# Fitting a nanobody to a Bacteroidales PepSY-like protein

How can one binder satisfy a surface where acidic side chains lie beside aromatic rings, leucines and prolines? Carboxylates need polar partners to replace the water they lose, while nonpolar groups need a close fit. That is the problem posed by this site on a beta-lactamase-inhibitor-like PepSY-like domain-containing protein from Bacteroidales.

Target sequence: MKKILSLIAALLITVGMQAQSDVVTVADAIRIFQTKTLYTGRQVLEKQGYRYKGLSSDEFGKDHNWVKNMDLTKDFVPTAMGRGNSSMVLLAQDGKTVYVYVFNRTAFAGLQAQVKAMGYDMGRAVKADKGTLICTKDNQPTITFLTLQQPLPYCMQITE

Starting nanobody: QLQLQESGPGLVKPSETLSLTCTVSGGSVNSSRYYWSWIRQPPGKGLEWIGHIYRSGNTYYNPSLKNRVTISVDTSKNQFSLKLSSVTAADTAVYYCARRNIFRPSGPSRGQGTLVTVSS

Here is the predicted structure of the unmutated complex.
């Protein structure tokens, strides 16, 4: 009896920790955005099993990249998607933006539910927005949810 | 400086294939940083993504159009193209080619657009 209950409890904790660690929380993503540093990004993300992949670069600047349950090509294109929740986190080097990419609708809805539970105004659900949802709260960063095209279909964007 | 120019017939008969080409200057379709996209805007409606292509030849299509769409790239001419088969009046729209950054969800850089009318 006691041995069986201990095994069940250990299994449930392990499953819960795995599910919790598959995607960064909105609160943690906001903390990374507010501190705007690689150090905080590494401290928060790598402790939950994210792997740092380096700086990507384009005409708008550079971004620090982390992945979990997936990988990136040398061109920073998503690859090797895992069986669980894959995710990718970008911190703009200028600190102006944090991006969280998820790859299924359940993970995306989970982030939106967290933002709603934090007391954000979830904006107006307009069909013409094509899956753009701008969420605001006084004295908090703006959080924008975007439904995009493959291979990066779902984005949570944190900005001023 | 990047320029994107759409070309192709402005009038297509129902049931035929709409065919457009985008000529790129000030950039390369063989870029590792960008998708090369087709989007359209039917009269009085919002923008609709058709699909895009990466330099590898990999394509991604709007599921609602997937069975009728082919996008291809010709690196020797620095062009990419759209074929949309079995058109109806509902396919009448302004068609744009565009360059979309892989990692930034900000709006794409697009051409001026070309009106294609499907008329019986």
């Amino acid at each position: 009896m006691k041995k069986i209950l201990s095994l069940i409890a250990a299994l449930l904790i392990t499953v819960g920790m795995q599910a919790q660690s598959d995607v960064v929380t909105v609160a943690d993503a906001i903390r990374i955005f507010q501190t705007k540093t690689l150090y905080t990004g590494r401290q928060v993300l790598e402790k939950q099993g994210y792997r740092y992949k380096g700086l990507s670069s384009d005409e708008f600047g550079k971004d620090h990249n982390w992945v979990k349950n997936m990988d990136l090509t040398k061109d920073f294109v998503p690859t090797a998607m895992g069986r669980g929740n894959s995710s990718m986190v970008l911190l703009a080097q200028d600190g102006k933006t944090v991006y969280v990419y998820v790859f299924n609708r359940t993970a995306f809805a989970g982030l939106q539910a967290q933002v709603k539970a934090m007391g954000y105004d979830m904006g107006r659900a307009v069909k013409a927005d094509k899956g753009t949802l701008i969420c605001t709260k006084d004295n908090q960063p703006t959080i924008t949810f975007l439904t995009l095209q493959q291979p990066l279909p779902y984005c949570m964007q944190i900005t001023e | 400086q990047l320029q994107l120019q759409e070309s192709g017939p402005g009038l297509v008969k129902p049931s035929e294939t709409l065919s457009l080409t985008c000529t790129v200057s000030g950039g390369s379709v063989n870029s590792s940083r960008y998708y090369w996209s087709w989007i359209r805007q039917p009269p009085g409606k919002g923008l609709e993504w058709i699909g895009h292509i990466y330099r590898s030849g990999n394509t991604y299509y709007n599921p609602s159009l997937k069975n009728r769409v082919t996008i291809s790239v010709d690196t020797s001419k620095n062009q990419f193209s759209l074929k949309l088969s079995s058109v109806t009046a509902a396919d009448t729209a302004v068609y744009y080619c565009a360059r979309r950054n892989i990692f930034r969800p900000s709006g794409p850089s697009r051409g001026q657009g070309t009106l294609v009318t499907v008329s019986s």

All structures and binding effects here come from computation rather than measurement. Residues are numbered sequentially along each chain, without an antibody numbering scheme, and each step is compared with the running best.

## R99H/P105V

Is R99H/P105V a gain, a loss or neutral for predicted binding?

A loss. In the starting CDR3, R99 forms a salt bridge with target E59, and P105 rests against target Y99, L146 and L148. The variant cannot be placed reliably, and either mutation could be responsible.

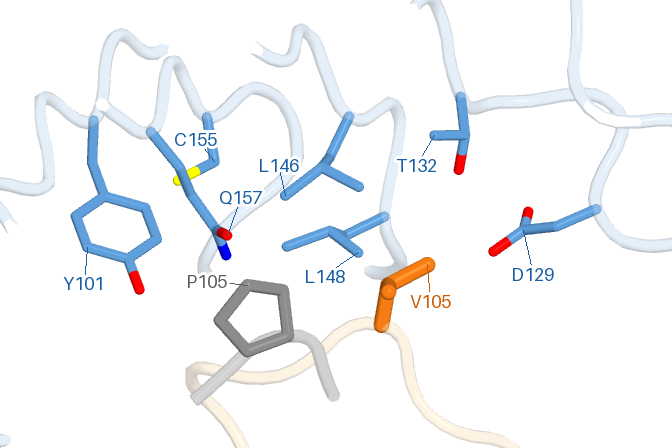
P105V is shown with the old side chain in gray, the new in orange, and target residues including Y101, L146 and L148 in blue. Here and below, any dashes link polar atoms that lie close in one sampled model; a bond that most other predictions lack is treated as absent in the text.

## R104W

Is R104W a neutral change as far as binding goes?

No, it is predicted to be very harmful. The CDR3 arginine pairs with target D58 and D63 and hydrogen-bonds to target Y99. Tryptophan yields no dependable complex, plausibly because a bulky, uncharged ring suits those acids poorly.

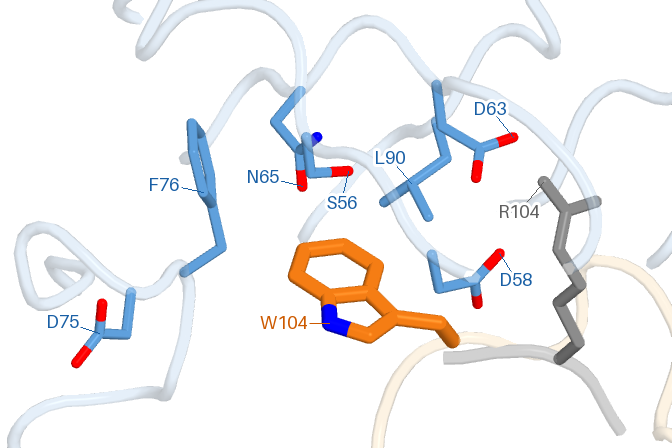
R104W is shown with target D58, D63 and F76.

## R33S

Would R33S set this binder back?

No, modelled binding improves, and this becomes the running best. Serine keeps the CDR1 hydrogen bond to the backbone of target S57 and also settles against target D58. That bond apparently has no need of a long, charged side chain.

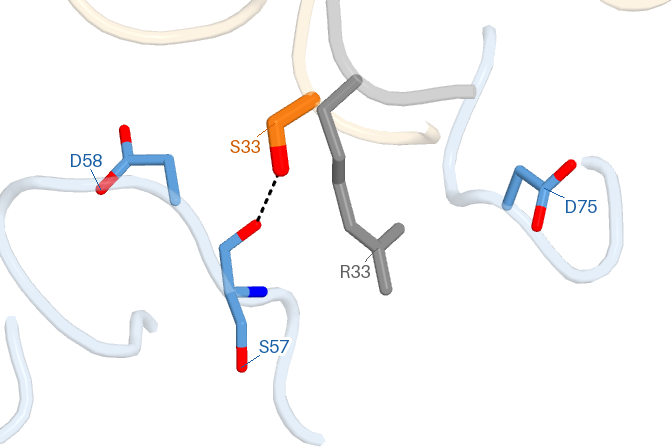
R33S appears beside target S57, D58 and D75.

## Y35L/Y54K

Does Y35L/Y54K count as a gain, a loss or neither?

A large predicted loss. Binder Y35 lies against target P151, while Y54 in CDR2 hydrogen-bonds to target D75 and touches target V77. With no trustworthy pose for the variant, the two effects cannot be separated.

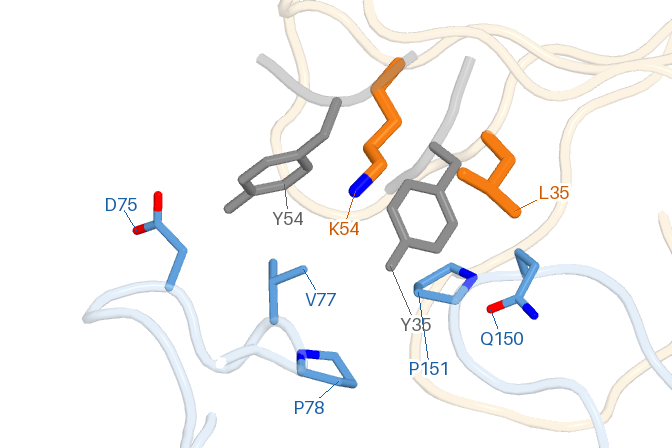
Y35L and Y54K are drawn with target D75, V77 and P151.

## Y35R

Does Y35R leave binding unchanged?

No, the prediction is far worse. The mutation removes the CDR1 ring that meets target P151, and no convincing arrangement emerges to show what arginine does instead.

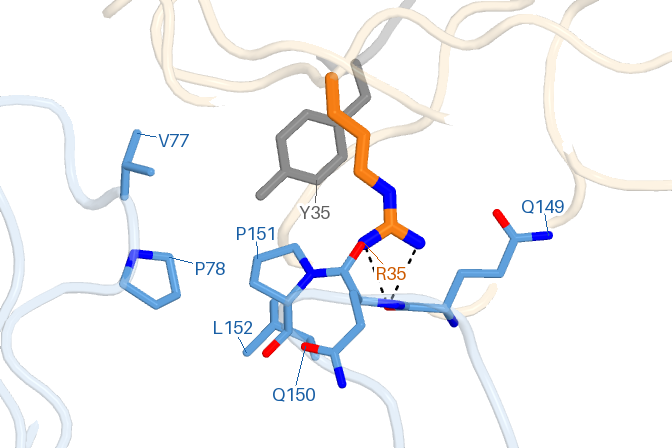
Y35R is shown near target Q150, P151 and L152.

## R55L/P105G

Would R55L/P105G be a move backward?

Yes, computed binding worsens sharply, and the pose is uncertain. Leucine cannot reproduce the salt bridge from binder R55 to target D75, and glycine lacks the ring that binder P105 lays against target Y99, L146 and L148. Either loss may matter.

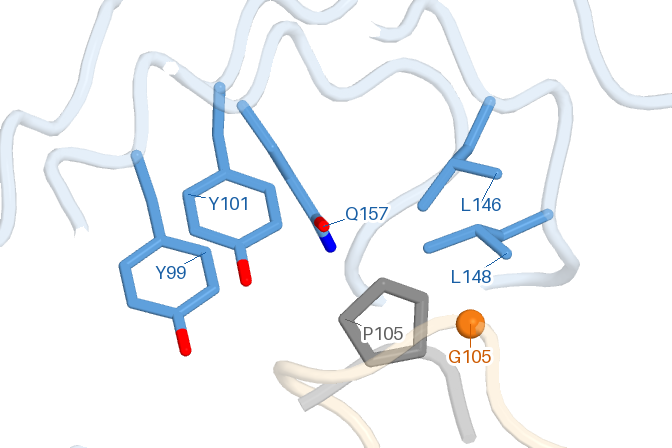
P105G appears with target Y99, L146 and L148.

## S32N

Where does S32N fall: gain, loss or neutral?

It is a predicted gain, and it is carried forward. The CDR1 serine touches target D75, whereas asparagine hydrogen-bonds to the backbone of target S57. Binder Y34 and N101 also meet target F60, although binder N101 and R104 lose polar links to target D58. The benefit may come from this wider rearrangement.

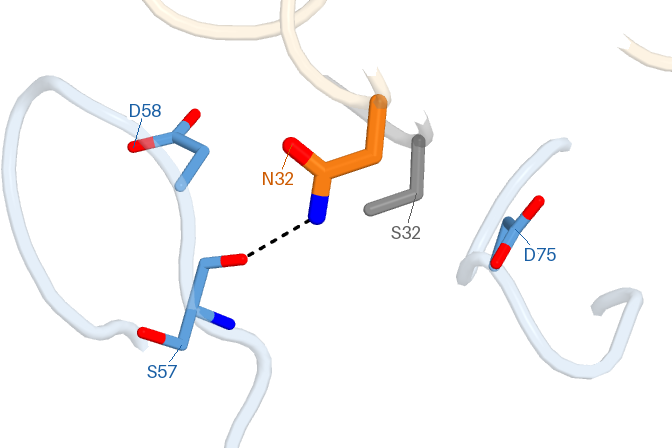
S32N is drawn beside target S57, D58 and D75.

## R104K/P105L

Is R104K/P105L neutral for binding?

No, it is expected to be strongly detrimental. Lysine keeps the salt bridge to target D63 and adds one to target D58, but leucine only grazes target L146 and L148, where proline sits snugly. The pose shifts, and CDR1 loses hydrogen bonds to the target backbone. Preserving the charge is not enough in this pair.

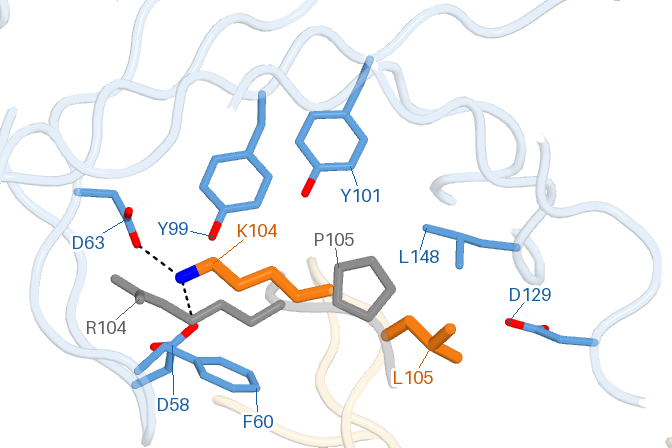
R104K and P105L are shown with target D58, F60, D63 and L148.

## Y54N

Would Y54N cost the binder ground?

Yes, predicted binding weakens. Tyrosine hydrogen-bonds to target D75 and leans on target V77, while the shorter asparagine scarcely reaches V77. Binder S56 picks up a bond to target D75, which apparently does not compensate.

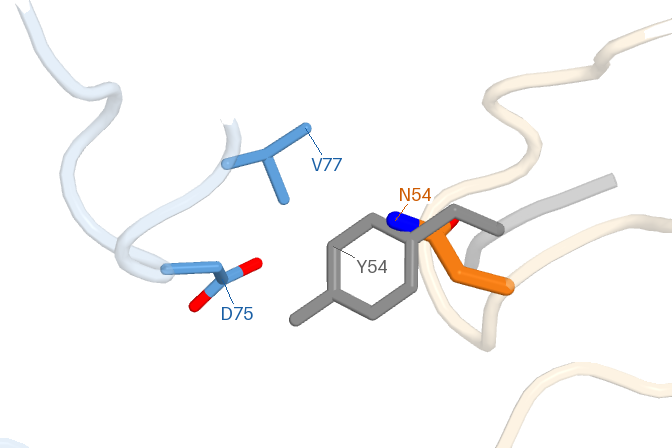
Y54N appears next to target D75 and V77.

## P105L

Is P105L alone a gain, a loss or neutral?

A computed loss. Leucine keeps contact with target L146 but gives up target L148. Proline's compact ring, or its restraint on the backbone, probably suits this spot, consistent with the setbacks in pairs containing valine, glycine or leucine here.

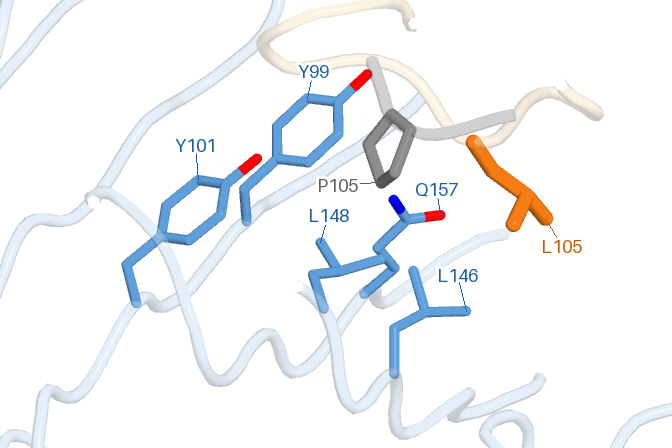
P105L is drawn with target Y99, L146 and L148.

## Y60V

Is binding indifferent to Y60V?

No, it is predicted to suffer greatly. This CDR2 tyrosine covers target Q150 and P151. Valine may be too short to do so, though the variant gives no reliable structure to check.

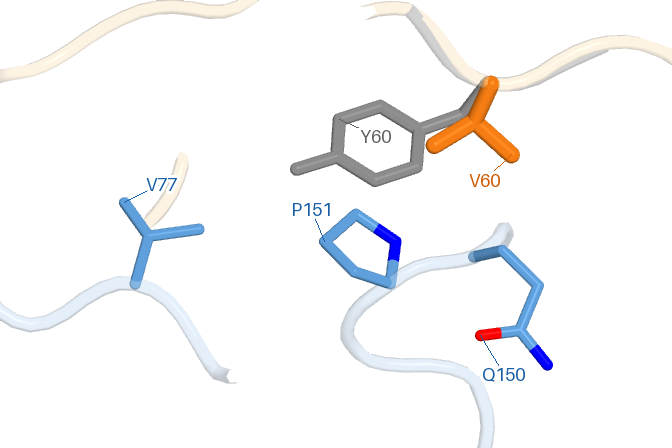
Y60V, laid onto the earlier design's pose, is shown with target V77, Q150 and P151.

## F103L/S106F

Would F103L/S106F be a setback?

No, it is a predicted advance, and both mutations enter the running best. Binder residue 103 keeps its backbone hydrogen bond to target Y101 and its contact with target L90, while trading target F76, M88 and L152 for P78. Phenylalanine at 106 reaches target F60, where serine has no steady partner. Binder R99 also regains its salt bridge to target E59. Neither mutation can be credited alone.

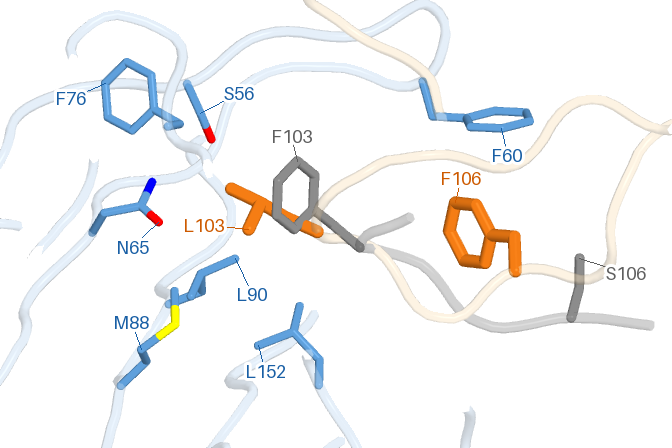
F103L and S106F appear among target F60, F76, M88 and L90.

## N101K

Should N101K be called a gain, a loss or neutral?

A large loss in modelled binding. The CDR3 asparagine hydrogen-bonds to target D58 and E59. Lysine makes a salt bridge with the former but drops the latter, and binder L103 loses its packing against target P78 and L90. Fit seems to matter more here than complementary charge.

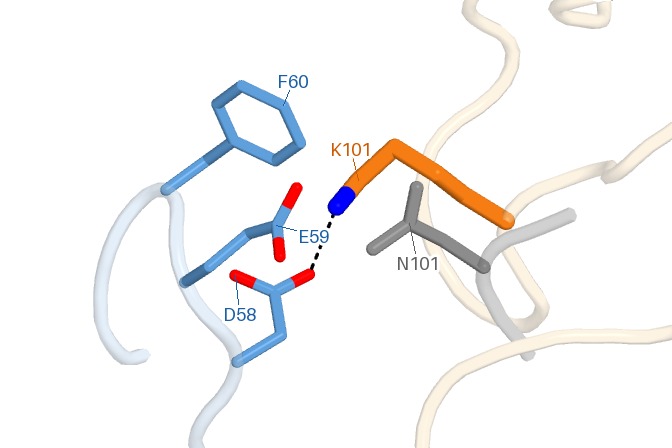
N101K is shown beside target D58, E59 and F60.

## Y35K/F106M

Is Y35K/F106M a neutral change?

No, it is predicted to help, and both mutations are kept. Methionine maintains the contact with target F60, while lysine only brushes target P151 and L152. Binder S33 regains contacts with target S57 and D58, though binder N32 and Y54 lose hydrogen bonds to target D75. The contacts do not reveal which mutation helps, or why lysine is tolerated at 35 when arginine fares so poorly in an earlier background.

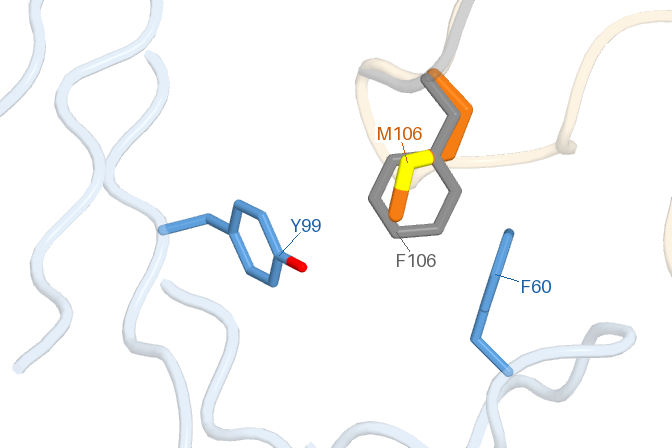
F106M is drawn with target F60 and Y99.

## H52T

Would H52T take the binder backward?

No, it moves predicted binding forward and is retained. Histidine in CDR2 hydrogen-bonds to the backbone of target Q150, whereas threonine has no lasting target contact. Binder Y54 now meets target P78 and binder L103 meets target L72, so the smaller residue may let other parts fit more closely.

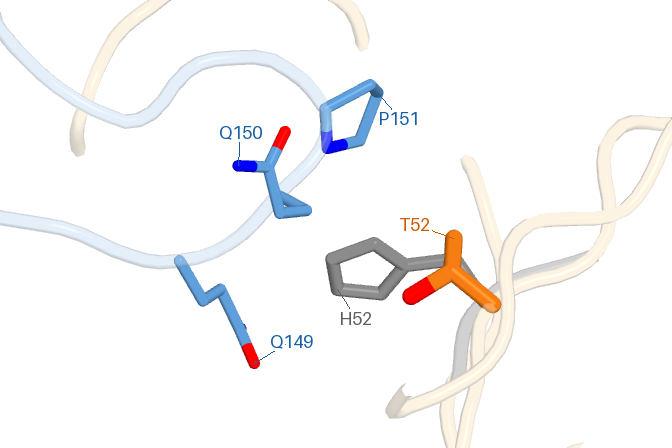
H52T appears near target Q149, Q150 and P151.

## R55Y/P108F

Does R55Y/P108F amount to a gain, a loss or no change?

A large predicted loss, so the running best stands. Tyrosine barely reaches target D75, and arginine's salt bridge is gone. Binder residue 108 has no steady target contact in either form. The missing bridge is a likely cause, although replacing proline could also alter CDR3.

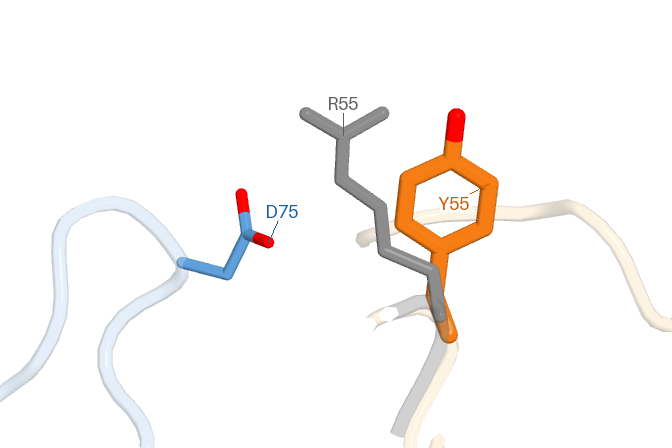
R55Y is shown with target D75.

## The resulting design

Which variant ranks highest overall?

It is the one carrying S32N/R33S/Y35K/H52T/F103L/S106M relative to the start. Its predicted binding is far better than the starting design's, and its interface is modelled with confidence.

Final sequence: QLQLQESGPGLVKPSETLSLTCTVSGGSVNSNSYKWSWIRQPPGKGLEWIGTIYRSGNTYYNPSLKNRVTISVDTSKNQFSLKLSSVTAADTAVYYCARRNILRPMGPSRGQGTLVTVSS

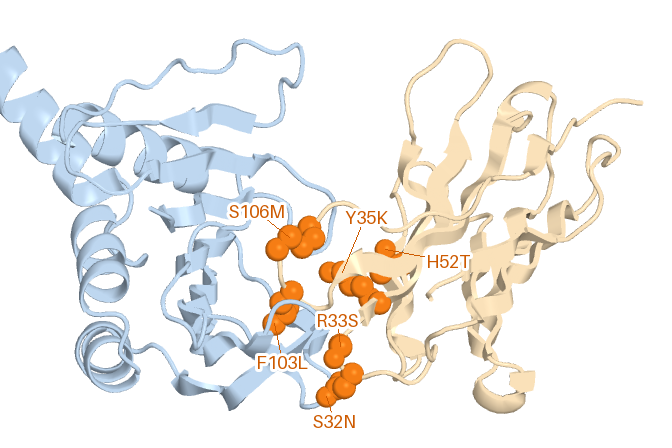
The whole complex shows the target in pale blue and the binder in pale orange, with side chains that differ from the start as orange spheres.

## What does this target want from a binder?

The predictions favor arginines at binder positions 55, 99 and 104, facing target D75, E59 and the D58/D63 pair respectively, though only 104 is tested alone. Around target residues 57 to 59, they prefer short polar side chains on the binder: N32, S33 and N101.

For the nonpolar patches, they favor binder tyrosines at 54 and 60, over target V77, P78 and P151, and proline at 105, against target L146 and L148. Binder L103 near target F76 and L90, and M106 on target F60, also fit, although each arrives with another mutation. A small residue is preferred at binder position 52.

The predictions argue against shortening those tyrosines, replacing that proline, or putting tryptophan at 104. They also discourage adding positive charge simply because the site is acidic: lysine at binder position 101 makes a salt bridge and still ranks far below asparagine.